# Substitutions in a minibinder against a rosid NAD(P)H dehydrogenase (quinone)

Target, a rosid NAD(P)H dehydrogenase (quinone), possibly a single domain: MEAAVASKPVIKVAAICGSLRKASNNRGLIRTALELTKESIAGIQMEYIDISPLPMLDTDLEVDGKFPPAVEAFRQKILESDSILFASPEYNFSLTAPLKNALDWASRPPNVWADKAAAIVTSGKV

Starting minibinder, 74 residues: QNDKVISVEIKDDDEESIEKTVAESGIDDEKMKKKGKAILKIAYKLLKKLPKKVKLKAHVLFFPNGDVPSLKIN

Folding the sequences together gives this model.
Amino acid sequence: MEAAVASKPVIKVAAICGSLRKASNNRGLIRTALELTKESIAGIQMEYIDISPLPMLDTDLEVDGKFPPAVEAFRQKILESDSILFASPEYNFSLTAPLKNALDWASRPPNVWADKAAAIVTSGKV
Amino acid sequence: QNDKVISVEIKDDDEESIEKTVAESGIDDEKMKKKGKAILKIAYKLLKKLPKKVKLKAHVLFFPNGDVPSLKIN
């Protein structure tokens, strides 16, 4: 049986919040983005990726050449994505610790951030 | 081919600017441009949806090689 090769017009977007607080304004940005992509942006499929299950980076957690299950699941979702939306507050003029931790885990060889476009956004009051 | 950081400040009514910005980015890969346009479109629609007193600042980055150390918030 032959299957026709289908064109794949869908851009997969992983949405990551750098704050672990459920009430963070940046979680609200992610929620709004998910609604917008469902309602009004054709050709985009967005998934929120929770980074709270990730352990603090420690390479002793790699057992028998395998990442911890939460890390492996996260890395696979990044690998499958085309673009990344980061919504994060700024701590000490830089990335939050949870966000940096997620970046570092997925940078462990083999690096799964390659071939991505990303936007980083933050919400603040005037 | 090289990882690039393109900083774009998304403001009201900039959807045409997004197309222009990506076209002028120096990114040659059409597949990478498509990924960038998609993420910028999301950022633009967020700005249009939010109350005007909420500021949205966006930086767009292209990671052909996965160089995430260039990731910055401001």
């Amino acid at each position: 049986m032959e299957a026709a090769v289908a064109s794949k017009p869908v851009i997969k977007v992983a949405a990551i919040c750098g704050s672990l607080r459920k009430a963070s304004n940046n979680r609200g940005l992610i929620r709004t983005a998910l609604e917008l992509t469902k309602e009004s942006i054709a050709g985009i499929q967005m998934e929120y990726i929770d980074i709270s299950p990730l352990p603090m980076l420690d390479t002793d957690l790699e057992v028998d050449g395998k990442f911890p299950p939460a890390v492996e699941a996260f890395r696979q979702k990044i690998l499958e994505s085309d673009s990344i939306l980061f919504a994060s507050p700024e701590y000490n003029f830089s990335l939050t610790a949870p966000l940096k931790n997620a970046l570092d885990w997925a940078s462990r060889p083999p690096n799964v951030w390659a071939d991505k476009a990303a936007a980083i956004v933050t919400s603040g009051k005037v | 081919q090289n990882d690039k950081v393109i900083s774009v400040e998304i403001k009201d009514d900039d959807e045409e600017s997004i197309e222009k910005t990506v076209a002028e980015s120096g990114i040659d890969d059409e597949k990478m441009k498509k990924k960038g346009k998609a993420i910028l479109k999301i950022a633009y629609k967020l700005l249009k949806k939010l109350p005007k007193k909420v500021k949205l600042k966006a930086h767009v980055l292209f990671f052909p090689n996965g160089d995430v150390p260039s990731l910055k918030i401001n």

The binder's second helix lies on a largely hydrophobic surface that includes target I11, V13, L36, I44 and M46, with binder K35 near target D82 and D115. Its second strand pairs with the target backbone from D115 to T122. Its C-terminal loop then passes target N111 and W113 to reach F86, L103 and E90.

All structures and effects on binding are a prediction model's presumably reasonable guesses, and none is measured. Each round modifies the best design so far, called the template.

## Round 1

Substituting K to E at position 35 and G to D at position 66 is computed to be unfavorable. Binder K35 lies against target D82 and hydrogen-bonds to target S83 and the D115 backbone. Glutamate bonds to the target A117 backbone instead and brings a negative charge close to D82, which suggests repulsion. Binder D66 keeps the backbone hydrogen bond to target N111, though it may also contribute to the loss.

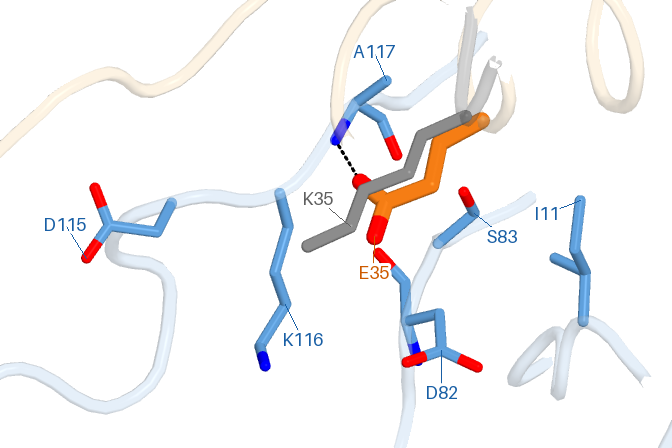
K to E at position 35, old side chain gray and new orange, with target D82, S83, D115 and A117 in blue. Throughout, dashed lines are the polar contacts of just the one model drawn; the discussion ignores those that don't recur across predictions.

## Round 2

With K to G at position 53 and F to M at position 63, the design ranks higher and becomes the template. Both positions keep their backbone hydrogen bonds, 53 with target V126 and 63 with target D115 and K116. Methionine gives up contact with target A118, while binder K35 gains a salt bridge to target D115. The flexible side chain may help this region settle, or glycine may relax its loop.

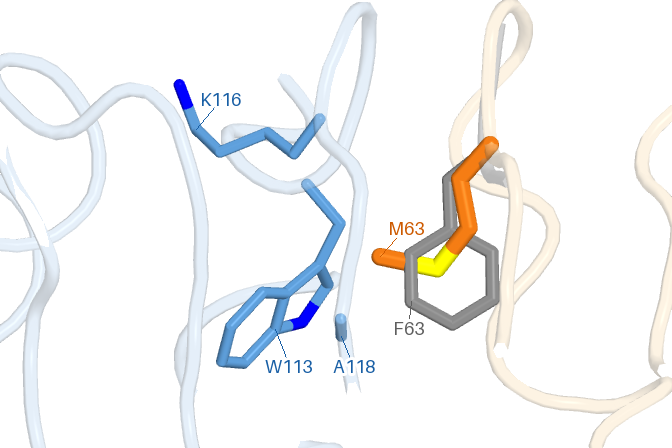
F to M at position 63, beside target W113, K116 and A118.

## Round 3

K to R at position 34, paired with G to N at position 66, ranks far lower. Lysine rests on target I11, whereas arginine only grazes I11 and P9. Binder N66 loses the backbone hydrogen bond to target N111, which passes to binder D67, and binder P64 loses its bond to target D115. The loop appears to rearrange without its glycine.

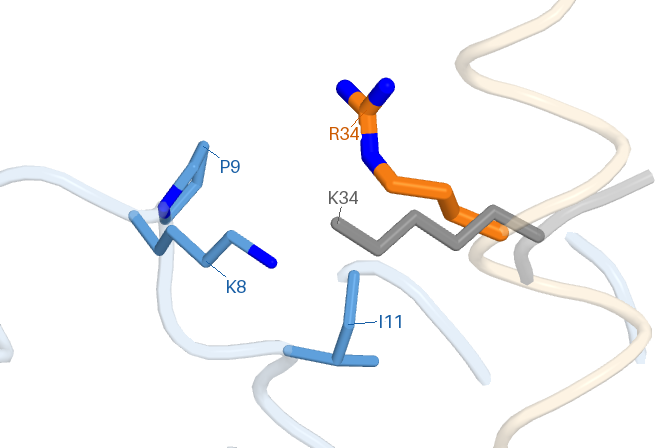
K to R at position 34, near target K8, P9 and I11.

## Round 4

The combination of K to F at position 34, G to R at position 53 and L to F at position 71 ranks lower. Binder F34 adds target P9 to its I11 contact, and binder F71 sits against target F86, L95, L103 and I120, a patch that leucine only skims. Binder R53, however, loses the backbone bond to target V126, which may outweigh the added hydrophobic contact.

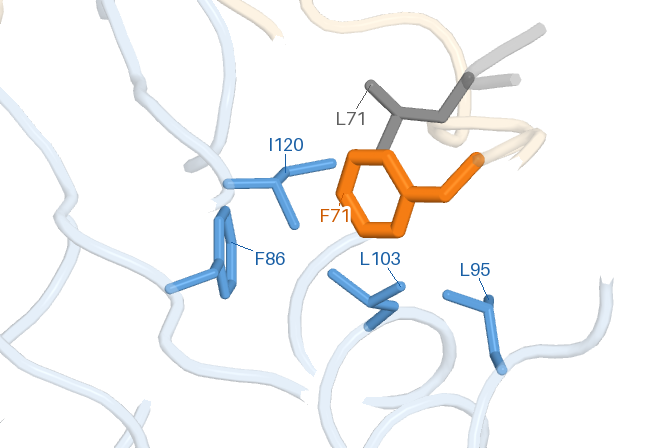
L to F at position 71 among target F86, L95, L103 and I120, with the old binder overlaid on the new pose.

## Round 5

G to K at position 53, V to A at position 54 and F to A at position 62 are together computed to be strongly unfavorable. Binder positions 53 and 55 lose their backbone bonds to target V126 and G124, and binder K35 loses its salt bridge. Binder V54 and F62 have little target contact to give up, so any cost of shortening them may lie within the binder's fold.

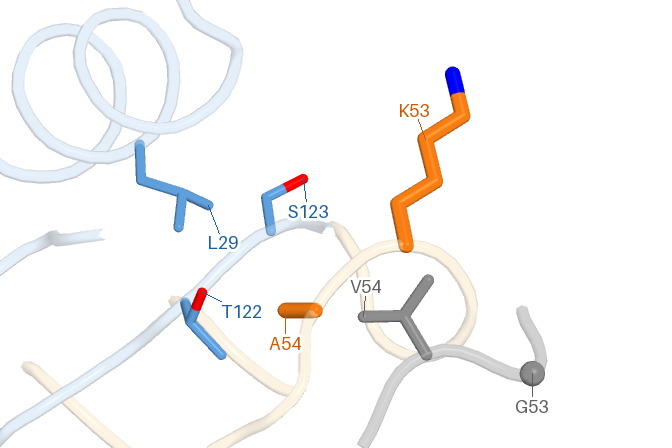
G to K at position 53 and V to A at position 54 near target L29, T122 and S123, with the old binder overlaid on the new pose.

## Round 6

After I to H at position 42 and V to A at position 68, the design ranks far lower. Binder I42 nestles among target V13, T37, I44 and M46. Histidine hydrogen-bonds to target T37 and the A33 backbone, but leaves V13 and puts a polar ring in mostly nonpolar surroundings. Alanine at 68 loses valine's contacts with target L103 and W113. Either substitution could account for the drop.

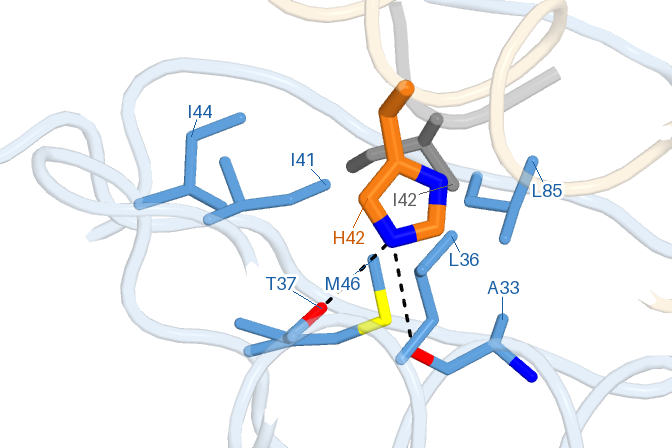
I to H at position 42, among target A33, T37, I44 and M46.

## Round 7

A design with K to P at position 45, L to Y at position 50 and G to S at position 66 ranks far lower. Proline loses lysine's contact with target I41, scarcely reaches L36 and probably distorts the helix. Tyrosine stays on target L29 and adds a hydrogen bond to T32. Serine keeps the bond to target N111, but binder P64 again loses its bond to target D115.

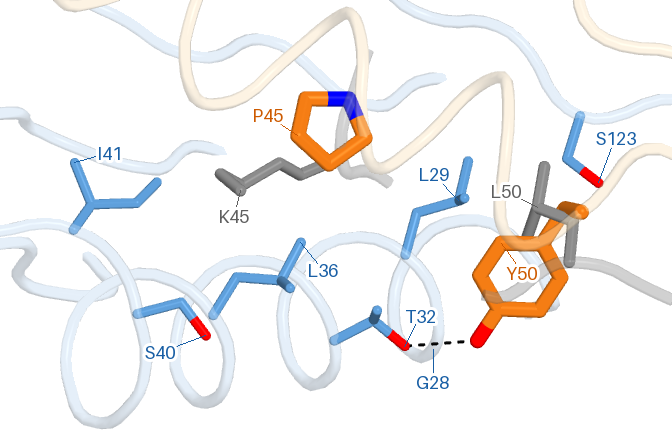
L to Y at position 50 and K to P at position 45, along target L29, T32, L36 and I41.

## Round 8

A to L at position 43, V to I at position 68 and P to L at position 69 are computed to be favorable, and all three enter the template. Binder L43 rests on target V121, which alanine hardly reaches. Binder I68 keeps target L103 and W113 and extends to F86. Position 69 has no lasting target contact before or after. Better filling of hydrophobic space is a plausible cause, although no substitution is tested alone.

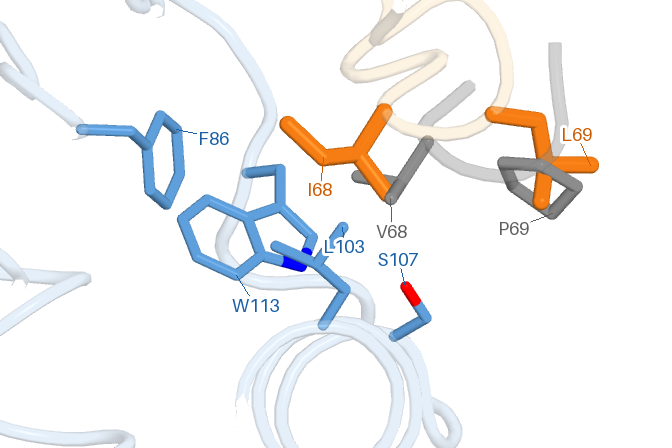
V to I at position 68 and P to L at position 69, with target F86, L103 and W113.

## Round 9

L to Q at position 61 with L to I at position 71 ranks far below the new template. Glutamine preserves the backbone pairing with target A118. Isoleucine keeps target F86 and I120 but loses L103. These modest contact changes do not explain so large a drop.

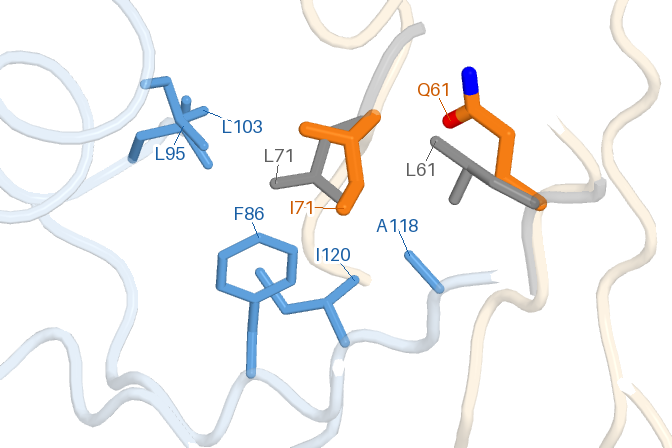
L to I at position 71 and L to Q at position 61, with target F86, L103, A118 and I120.

## Round 10

Introducing L to W at position 61 and G to I at position 66 is computed to be very unfavorable. Tryptophan adds contact with target A119 and I120, while binder I39 loses target A118 and A119 and binder L43 loses target V121, as though the helix were displaced. Binder I66 trades the hydrogen bond to target N111 for contact with W113.

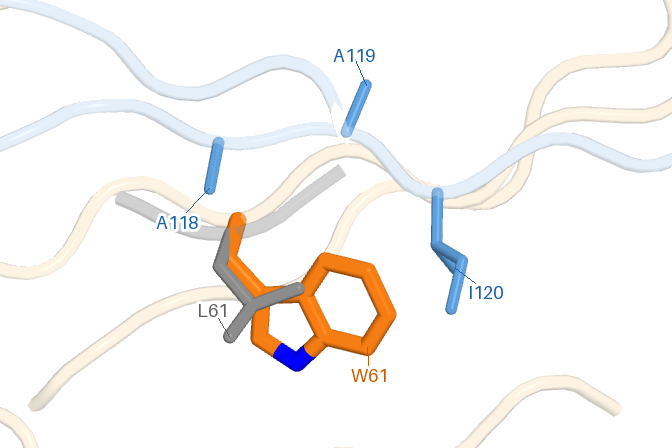
L to W at position 61, beside target A118, A119 and I120.

## Round 11

H to K at position 59, N to D at position 65 and L to A at position 71 leave the ranking about level, so the template stays. Binder K59 keeps its backbone bond to target I120 as its side chain moves to target F93, and position 65 remains peripheral. Alanine at 71 abandons target F86, L103 and I120. That contact may be dispensable, or offset by backbone bonds gained with target T122 and G124.

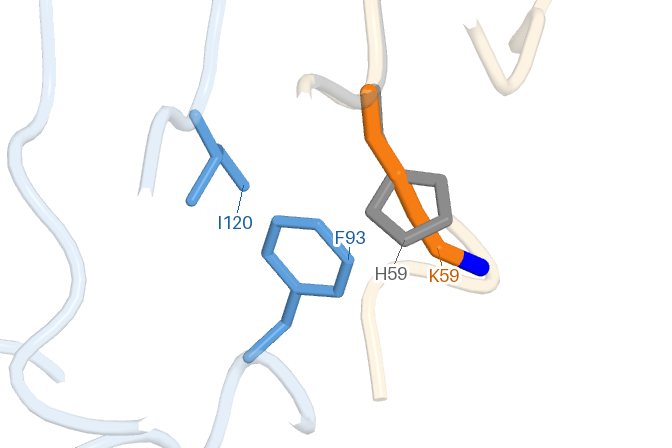
H to K at position 59, with target F93 and I120.

## Round 12

With L to N at position 56 and G to D at position 66, the design ranks much lower. Asparagine loses leucine's hydrophobic contact with target V121 and only brushes T122 to G124. Aspartate lies against target N111 and A114 without glycine's hydrogen bond, and binder P64 loses its bond to target D115. Both ends of the binder strand seem less well anchored.

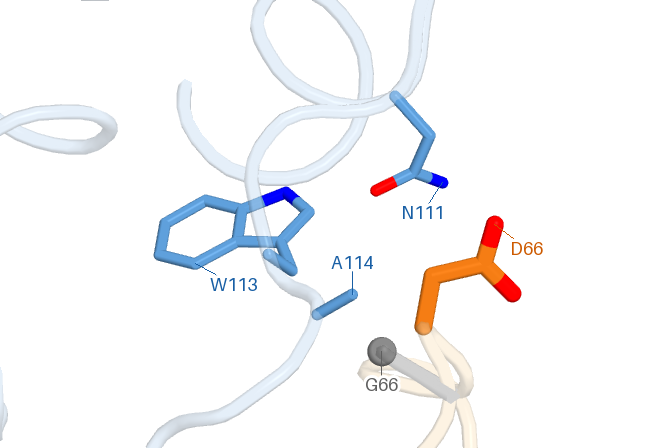
G to D at position 66, near target N111, W113 and A114.

## Round 13

K to R at position 35, L to Y at position 61 and N to R at position 74 are computed to be roughly neutral and are not kept. Binder R35 forms a salt bridge with target D82 as well as D115. Tyrosine retains the backbone pairing and leans on target A118. Binder R74 exchanges a hydrogen bond to target F93 for a salt bridge to E90. The extra charge pairs bring no evident net gain.

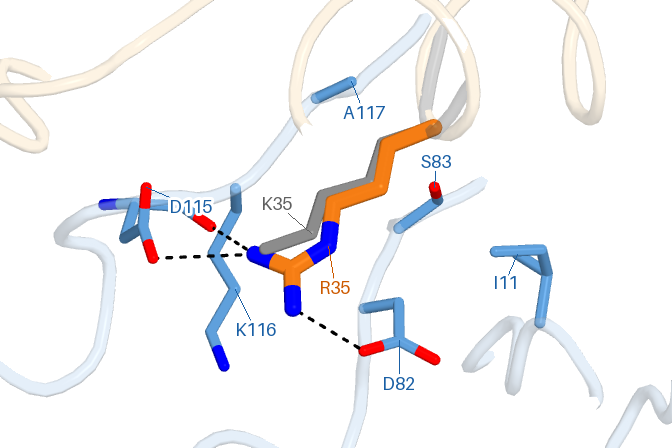
K to R at position 35, with target D82, S83 and D115.

## Round 14

The set of K to E at position 45, H to K at position 59 and I to S at position 73 ranks about even with the template, which is retained. Position 45 still touches target I41 despite the charge reversal, and position 59 still engages target I120. Serine loses isoleucine's contacts around target S88, P89 and E90, suggesting that the binder's tip contributes little.

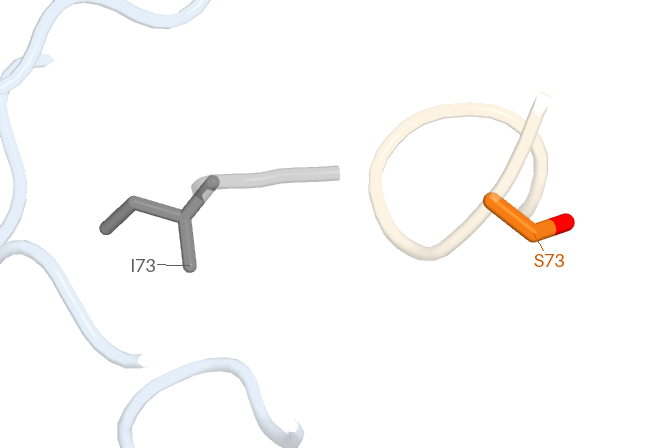
I to S at position 73, with the old binder overlaid on the new pose and no target residue near enough to draw.

## Round 15

M to K at position 32 plus K to W at position 45 is computed to be strongly unfavorable. Methionine covers target D115, K116 and A117, whereas lysine retains only a glancing contact with D115. Tryptophan spreads from target I41 onto L36 and S40, while binder L46 loses target L29. Losing methionine's packing is a likely cost, though the bulky ring may share responsibility.

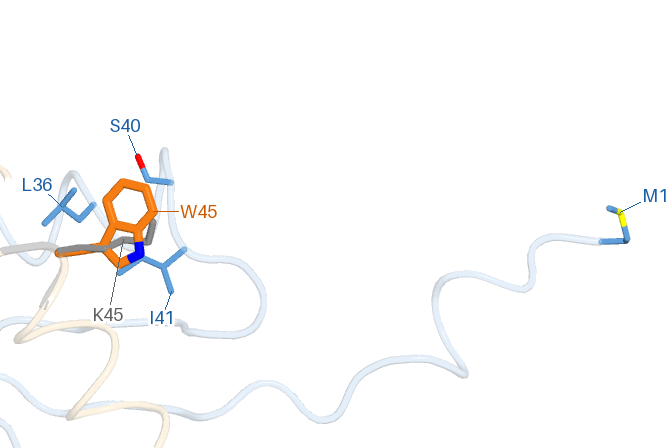
K to W at position 45, against target L36, S40 and I41.

## Round 16

I to H at position 73 and N to Q at position 74 make little difference to the ranking, and the template stands. Neither new residue holds on to the target, so the packing around target E90 and the hydrogen bond to target F93 disappear. The tip again looks tolerant, although backbone bonds gained with target G124 and V126 may compensate.

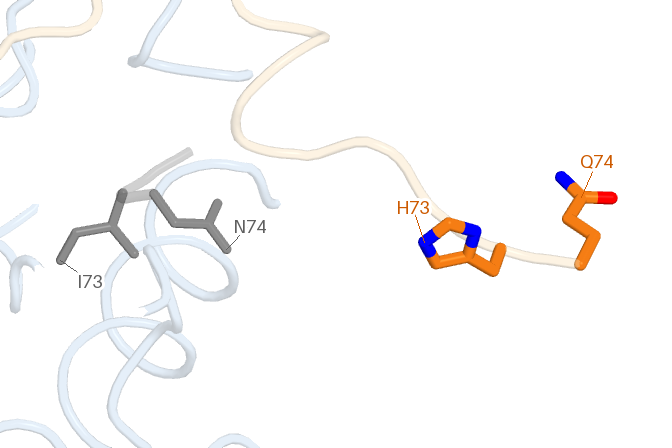
I to H at position 73 and N to Q at position 74, with the old binder overlaid on the new pose and no target residue in drawing range.

## Round 17

Substituting K to L at position 49 and I to V at position 73 is computed to be about neutral, and neither is carried forward. Leucine meets target T32 and L36 just as lysine does, so this contact probably needs no charge. The smaller valine keeps target E90 and picks up L95 while losing isoleucine's other contacts.

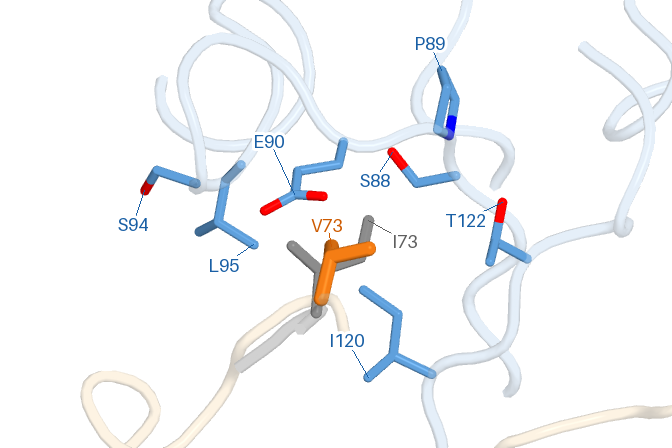
I to V at position 73, near target S88, E90, S94 and L95.

## Round 18

L to M at position 43 with G to I at position 66 ranks far lower. Methionine keeps target V121 and adds A119, although binder I39 loses target S83, A117 and A118. Isoleucine at 66 forfeits the backbone hydrogen bond to target N111. Earlier results make the missing glycine the stronger suspect.

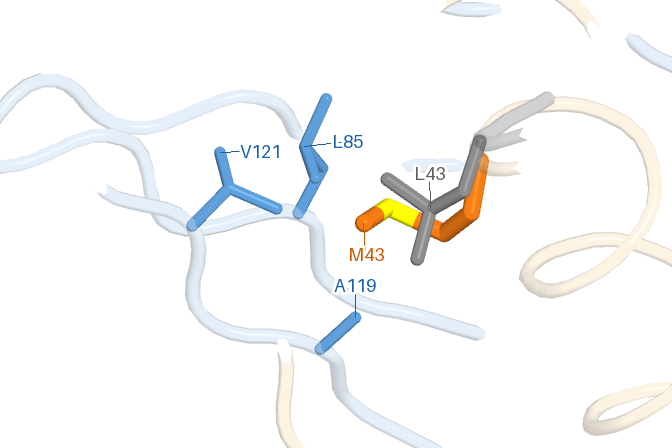
L to M at position 43, with target L85, A119 and V121.

## Round 19

Together, E to I at position 19, G to I at position 36 and I to S at position 68 are computed to be highly unfavorable. Serine loses target F86, L103 and W113, and binder L71 also leaves F86 and L103, suggesting that the loop has lost its hydrophobic anchor. Position 19 stays off the interface and position 36 only grazes target A117, but either could affect the binder's fold.

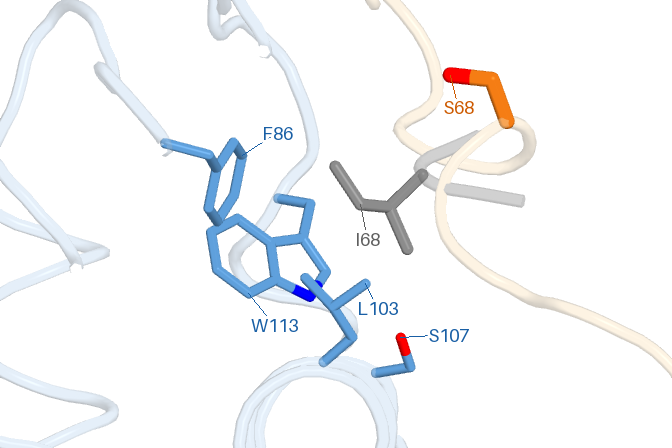
I to S at position 68, with target F86, L103, S107 and W113.

## What the target wants from a binder

The best design overall comes from round 8: QNDKVISVEIKDDDEESIEKTVAESGIDDEKMKKKGKAILKILYKLLKKLPKGVKLKAHVLFMPNGDILSLKIN

It differs from the start by L43, G53, M63, I68 and L69. It ranks far higher than the start, and its interface is predicted with confidence.

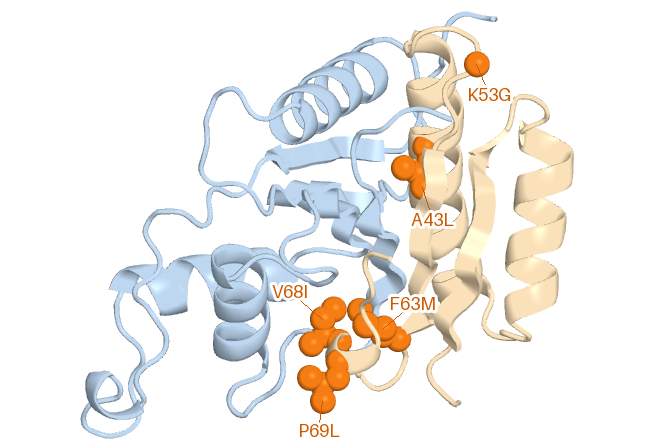
The final complex, with the target pale blue, the binder pale orange and side chains that differ from the start as orange spheres.

Because substitutions come in groups, preferences at single positions are inferences. Along the binder helix, the predictions favor nonpolar side chains: M32 near target A117, I39 on target A118 and A119, I42 among target V13, I44 and M46, L43 on target V121, and L46 by target L29 and L36. At binder position 35 they favor lysine or arginine, facing target D82 and D115.

The binder strand is held by backbone pairing at positions 59, 61 and 63, with the hydrophobic L56 on target V121. In the flanking loops, the predictions favor glycine at 53 and 66 and a sizeable aliphatic side chain at 68 against target F86, L103 and W113. Every design that replaces G66 ranks lower. Binder positions 49, 59, 73 and 74 appear tolerant.

The predictions argue against an acid at 35, polar replacements at 32, 42 or 56, proline within the helix and a small residue at 68. Added aromatic contact brings no net benefit in designs that also give up these anchors or the loop glycines.